# Substitutions in a minibinder against a DUF6916 protein

The target was a DUF6916 domain-containing protein from Burkholderiaceae, or possibly one domain of it: MSVLPTHDELVQLLGQVLTIETADEAALPLTQTRLTDAPAGLPMDSSYDCYLAHFELPANVRLPQDTYRFRVPDGRHWLLFVSPTRPLASGAGTLCAVIHRKKSDDQAATGLATPHA

The starting minibinder had 68 residues: SRVYRIPFLKVSKKSPKYKKVAKEVQKELKKIPGGEGFDFDKMFSSLGLDKDWDEGYVMAIDIEVDDN

Co-folded model of the target and the binder:
Amino acid sequence: MSVLPTHDELVQLLGQVLTIETADEAALPLTQTRLTDAPAGLPMDSSYDCYLAHFELPANVRLPQDTYRFRVPDGRHWLLFVSPTRPLASGAGTLCAVIHRKKSDDQAATGLATPHA
Amino acid sequence: SRVYRIPFLKVSKKSPKYKKVAKEVQKELKKIPGGEGFDFDKMFSSLGLDKDWDEGYVMAIDIEVDDN
């Protein structure tokens, strides 16, 4: 199972609300957040995707740089290391993750059930 | 899969510190499989980070590679 969301997954989630939870096993809810942008960047080579995930926090909520569990309403979740960036003009806090992930178009649909390293 | 985390101090490209930060990140990236082809400066600009004035935050690049 992939640790990080794919760029396609983030694009599909644009504008949606997620729950930020503690990263430990308890997964205690901390706040809601909205995924506001997921721009693509230049990857290290053509087999990778490089992208950001920008999150807006509720008014007057600030979270420190840390790894949190981000949970989608459909039950999917990821552990993302996020850093605060400049608050929005509205005063809302923000978080940002910088992600590099190997493209999985030719690997993703079918498991590698038999390969062992 | 394995996730590598490469921390970096976010500074403006106009900062005298930028070249040092970029070189240190580039050095760490060369230790990751496939990382020798990575261009931190171009990645930084392509993601719009060079237009962000929030200097002094420590950020990180999380890189997921296949285990096999």

The site centered on the target's strands and adjoining loops. The binder's second strand paired with target Val98 and His100, its second helix lay against target Gly41, Leu42 and Cys50 to Leu52, and its first strand reached target Leu4 and Phe81.

All structures and binding outcomes were computed, and none was measured. Each candidate was made from the current lead, initially the starting design, and its substitutions were kept only if it ranked higher.

## Isoleucine 63 to tyrosine

Ile63, in the binder's second strand, rested against target Met44 and His100. With tyrosine there, predicted association was strongly disfavored relative to the current lead. The ring met target Tyr48 instead, and binder contacts with target Thr67, Arg86 and Val98 disappeared, suggesting that its bulk shifted the binder.

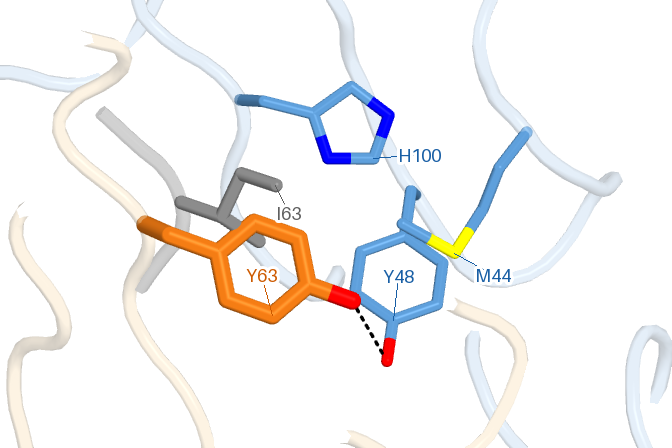
Isoleucine 63 (gray) to tyrosine (orange), with target Met44, Tyr48 and His100 (blue). These views use one predicted model apiece and draw its polar contacts as dashes; the text goes by what most predictions agree on, which may be fewer bonds.

## Methionine 43 to glutamine

Met43, in the binder's second helix, touched target Cys50 and Val98. By the model's reckoning, the glutamine candidate bound far more weakly. It could not be placed reliably, perhaps because a polar amide suited this nonpolar patch poorly.

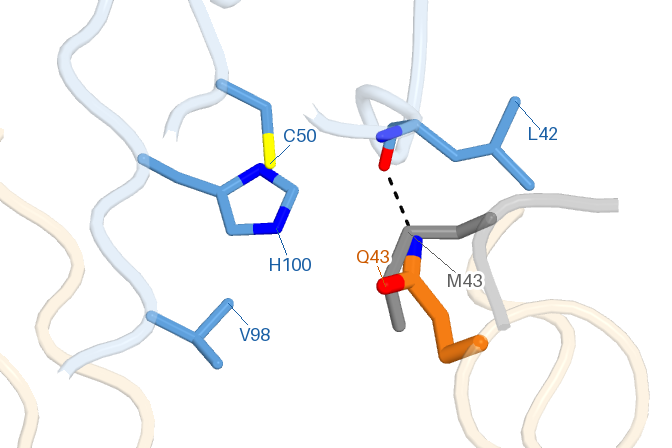
Methionine 43 to glutamine, with target Leu42, Cys50, Val98 and His100.

## Serine 46 to leucine

On the same helix, Ser46 sat against target Gly41 and Leu42 and hydrogen-bonded to the Leu42 backbone. Leucine was expected to weaken the complex greatly. No dependable arrangement emerged; leucine lacks the hydroxyl and may also have been too large.

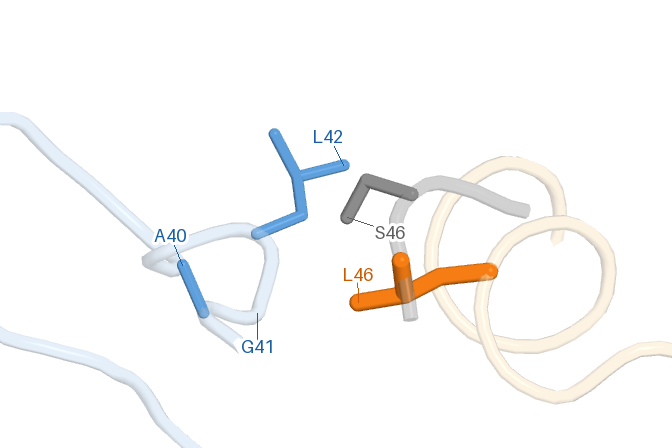
Serine 46 to leucine, with target Ala40, Gly41 and Leu42.

## Serine 46 to valine

Valine next replaced binder Ser46 beside target Gly41 and Leu42. Modelled association was strongly disfavored. Val46 kept only the Gly41 contact, while binder Met43 and Leu47 both lost target Cys50. Exchanging the hydrogen bond for a branched side chain probably unseated the helix.

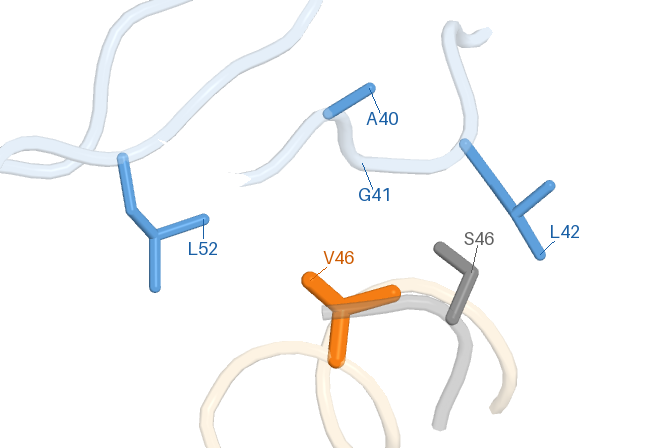
Serine 46 to valine, with target Ala40, Gly41, Leu42 and Leu52.

## Glycine 35 to proline

Gly35, in a binder loop, only grazed target Met44. The proline candidate was predicted to bind more weakly than the current lead. Yet Pro35 settled against Met44, and binder Phe38 and Asp62 gained contacts. Those gains did not explain the result; proline's rigid backbone may have strained the loop.

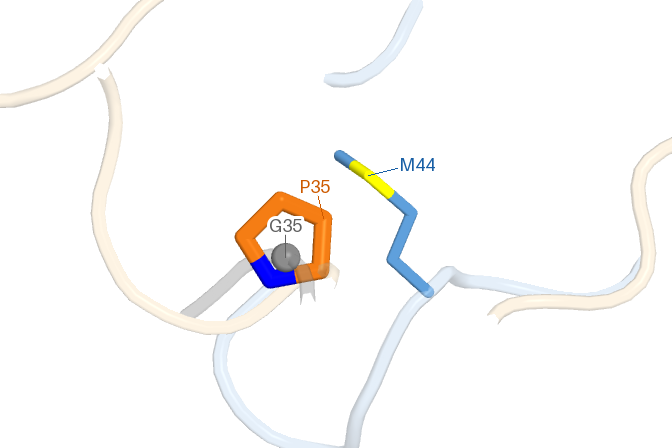
Glycine 35 to proline, with target Met44.

## Phenylalanine 38 to valine and leucine 47 to aspartate

The binder's loop residue Phe38 touched target Pro43, Met44 and His100, while its helical Leu47 nestled among target Gly41, Cys50, Tyr51, Leu52 and Val98. The pair was expected to weaken the complex greatly. No trustworthy placement resulted. Losing the ring or burying a charge could each have been costly, but their effects were not separated.

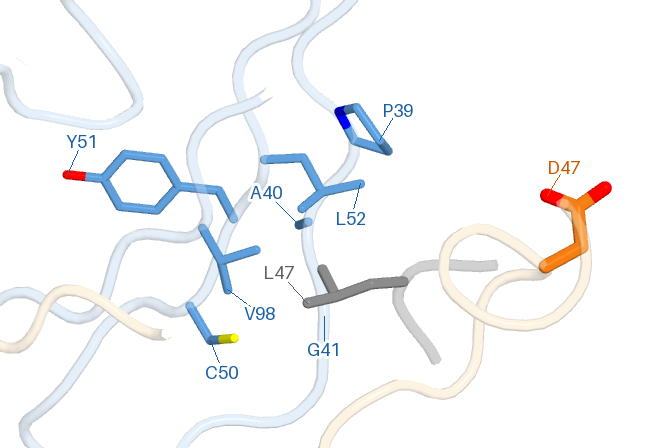
Leucine 47 to aspartate, overlaid on the earlier pose, with target Gly41, Cys50, Leu52 and Val98.

## Glycine 37 to leucine

Gly37, in the binder's loop, made no consistent contact with the target. With leucine, predicted association was on par with the current lead, which stayed. Leu37 merely brushed target Met44, while binder Ile63 lost that residue and binder Val65 lost target Tyr48. The position seemed peripheral.

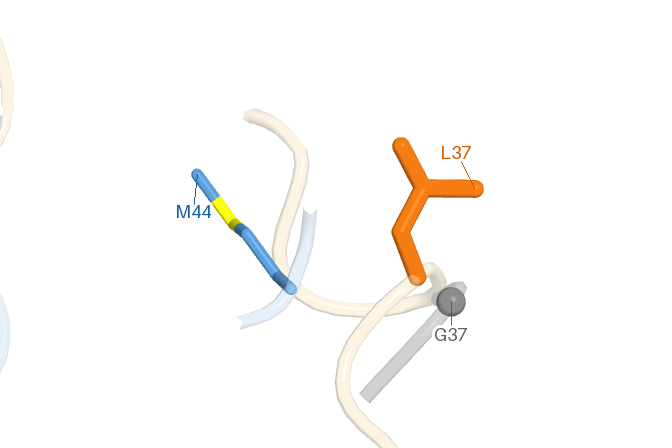
Glycine 37 to leucine, with target Met44.

## Glycine 34 to arginine

Gly34, in the same loop, lightly touched target Met44 and Asp45. By the model's reckoning, the arginine candidate was a far weaker binder. Its position on the target was uncertain; the loop may have needed glycine's small size or flexibility.

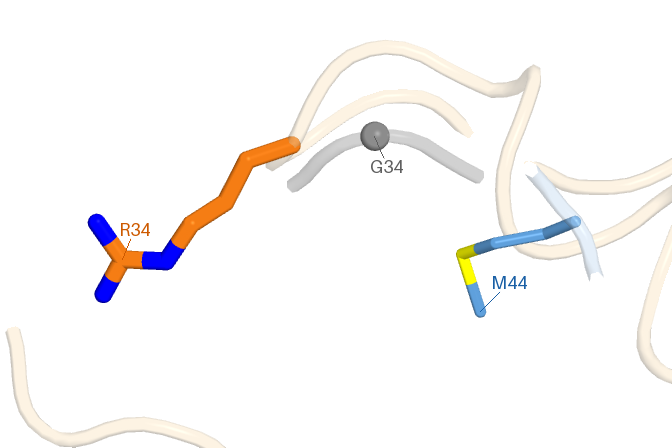
Glycine 34 to arginine, overlaid on the earlier pose, with target Met44.

## Serine 46 to histidine

Histidine replaced binder Ser46, the hydrogen-bond partner of the target's Leu42 backbone. This was expected to weaken the complex greatly. His46 touched Leu42 without that bond, and the helix lost contacts with target Cys50 and Tyr51, although binder Trp53 reached target Thr85. Taken with leucine and valine, this suggested a need for a small hydrogen-bonding side chain.

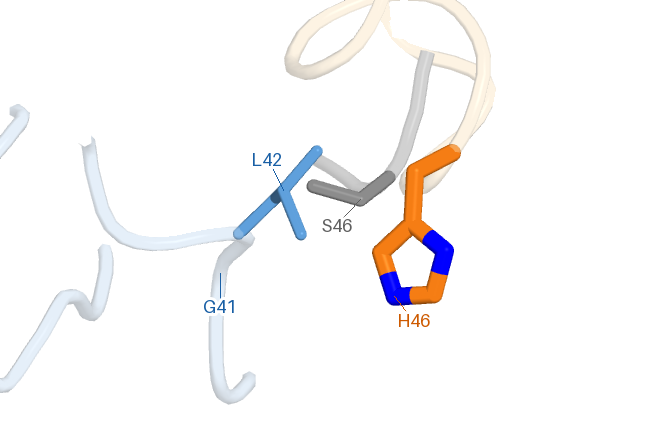
Serine 46 to histidine, with target Gly41 and Leu42.

## Glycine 34 to tryptophan

Tryptophan replaced binder Gly34, which skimmed target Met44 and Asp45. Computed association was strongly disfavored. As with arginine, no reliable placement emerged. The shared result for such different side chains pointed to crowding or lost backbone freedom.

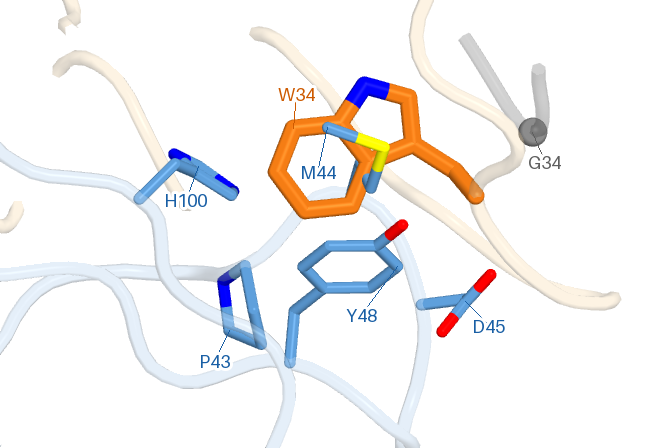
Glycine 34 to tryptophan, overlaid on the earlier pose, with target Met44, Asp45 and Tyr48.

## Valine 58 to methionine

Val58, in the binder's second strand, hydrogen-bonded through its backbone to target Gln65. The methionine candidate was predicted to bind about as well as the current lead and was not kept. Met58 retained that bond and added another to target Ser83. Both used its backbone, so the side chain probably mattered little.

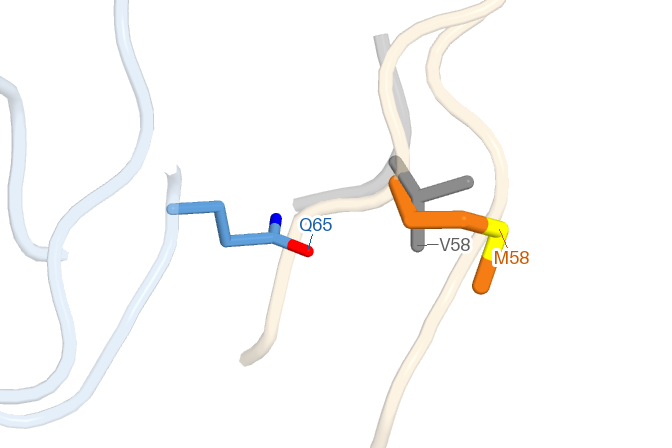
Valine 58 to methionine, with target Gln65.

## Leucine 47 to aspartate and valine 65 to isoleucine

Binder Leu47 occupied the patch around target Cys50, Leu52 and Val98, and Val65, in the binder's second strand, touched target Tyr48. Together the substitutions were expected to weaken the complex greatly. The binder could not be positioned with confidence. Aspartate in a nonpolar patch was the likelier cause, since both pairs containing it fared badly, but it was never tested alone.

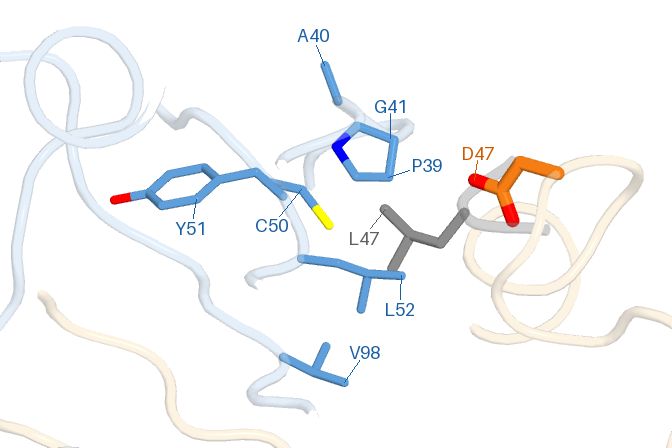
Leucine 47 to aspartate, overlaid on the earlier pose, with target Cys50, Tyr51, Leu52 and Val98.

## Aspartate 62 to asparagine

Asp62, in the binder's second strand, paired backbone to backbone with target Val98 and His100. With asparagine, predicted association was favored, and this candidate became the current lead.

Asn62 kept the pairing, lay against target Leu4, Phe81 and Ile99, and hydrogen-bonded to the backbones of target Phe81 and Val98. Binder Pro7 and Tyr57 gained contacts, while binder Val58 lost its bond to target Gln65. A neutral amide was probably easier to bury here, and unlike a carboxylate it can donate hydrogen bonds.

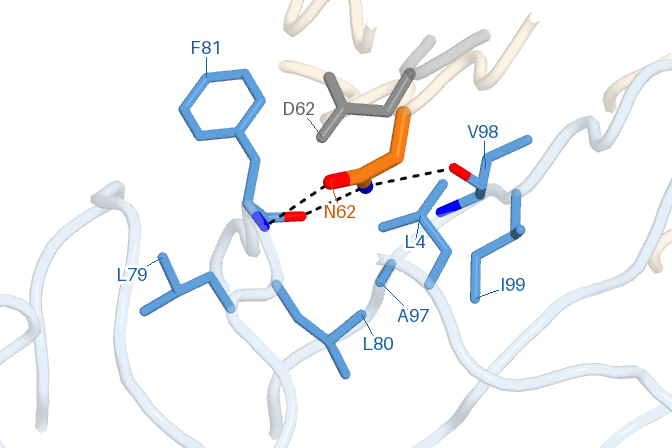
Aspartate 62 to asparagine, with target Leu4, Phe81, Val98 and Ile99.

## Glutamate 64 to aspartate

Further along that strand, Glu64 hydrogen-bonded to target Ser2, Val3 and Leu4, paired with target His100 and Lys102, and formed a salt bridge with target Arg101. By the model's reckoning, the aspartate candidate bound about equally well, so glutamate stayed. The shorter Asp64 touched Leu4 and Arg101 but kept only the His100 backbone bond. The contacts did not explain why these losses cost so little.

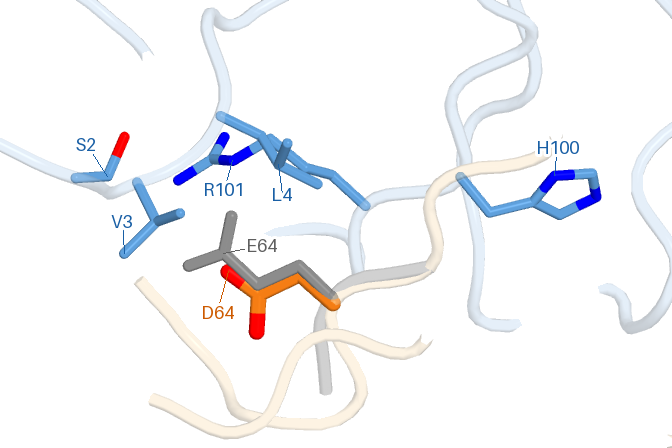
Glutamate 64 to aspartate, with target Ser2, Leu4, His100 and Arg101.

## Glycine 35 to methionine and valine 58 to threonine

Binder Gly35 grazed target Met44, and the backbone of binder Val58 now bonded to target Ser83. The pair was expected to strengthen the complex, and both were carried forward. Met35 lay against target Met44 and Tyr48, Thr58 kept the backbone bond, and some neighboring contacts were lost. Nonpolar packing without proline's rigidity was a plausible reason, though neither substitution was tested alone.

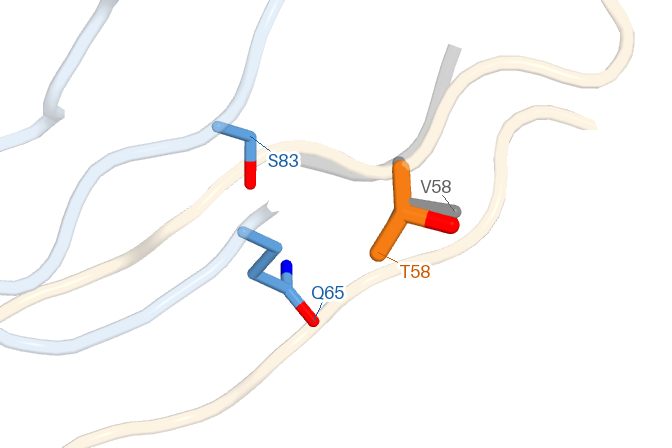
Valine 58 to threonine, with target Gln65 and Ser83.

## Isoleucine 61 to leucine

Ile61, in the binder's second strand, rested on target Val98. With leucine, modelled association was favored, and the candidate became the current lead. Leu61 still touched Val98, and binder Leu49 lost target Leu52. The contacts left the gain unexplained, though leucine's different branching may have fitted better.

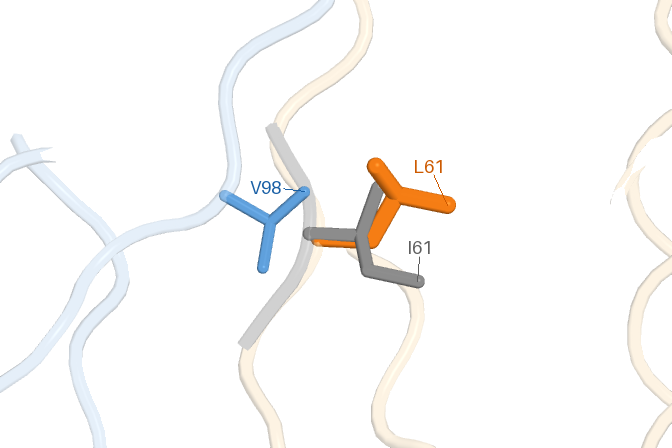
Isoleucine 61 to leucine, with target Val98.

## Arginine 5 to threonine

Arg5, in the binder's first strand, touched target Phe81 and hydrogen-bonded to target Thr67. The threonine candidate was predicted to bind about as well as the current lead, so arginine remained. Thr5 kept only the Phe81 contact, suggesting that the hydrogen bond was dispensable.

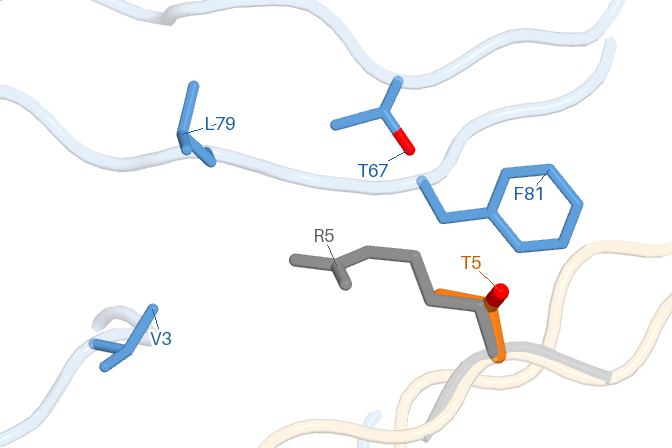
Arginine 5 to threonine, with target Val3, Thr67, Leu79 and Phe81.

## The final design and what the predictions favored

The best design overall was: SRVYRIPFLKVSKKSPKYKKVAKEVQKELKKIPGMEGFDFDKMFSSLGLDKDWDEGYTMALNIEVDDN

It carried glycine 35 to methionine, valine 58 to threonine, isoleucine 61 to leucine and aspartate 62 to asparagine. Its predicted binding ranked far above that of the start, and its interface was modelled with confidence.

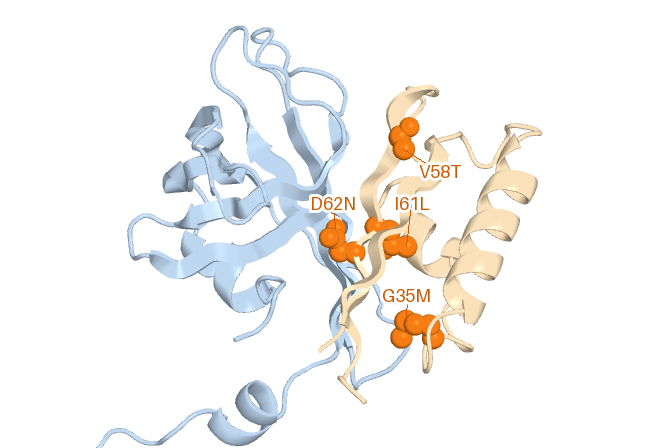
The final complex, with the target pale blue, the binder pale orange and the substituted side chains as orange spheres.

The predictions favored a binder strand paired with target Val98 and His100, carrying neutral asparagine at position 62 and leucine at 61. On the binder's helix, they favored nonpolar Met43 and probably Leu47 near target Cys50, with small Ser46 bonding to the target's Leu42 backbone. In the binder's loop, they favored glycine at 34 and methionine at 35, the latter together with threonine at strand position 58. Binder positions 5, 37 and 64 tolerated the alternatives tried.

The predictions argued against larger side chains at binder positions 34 and 46, proline at 35, glutamine at 43, tyrosine at 63 and, on the evidence of paired substitutions, a negative charge at 47.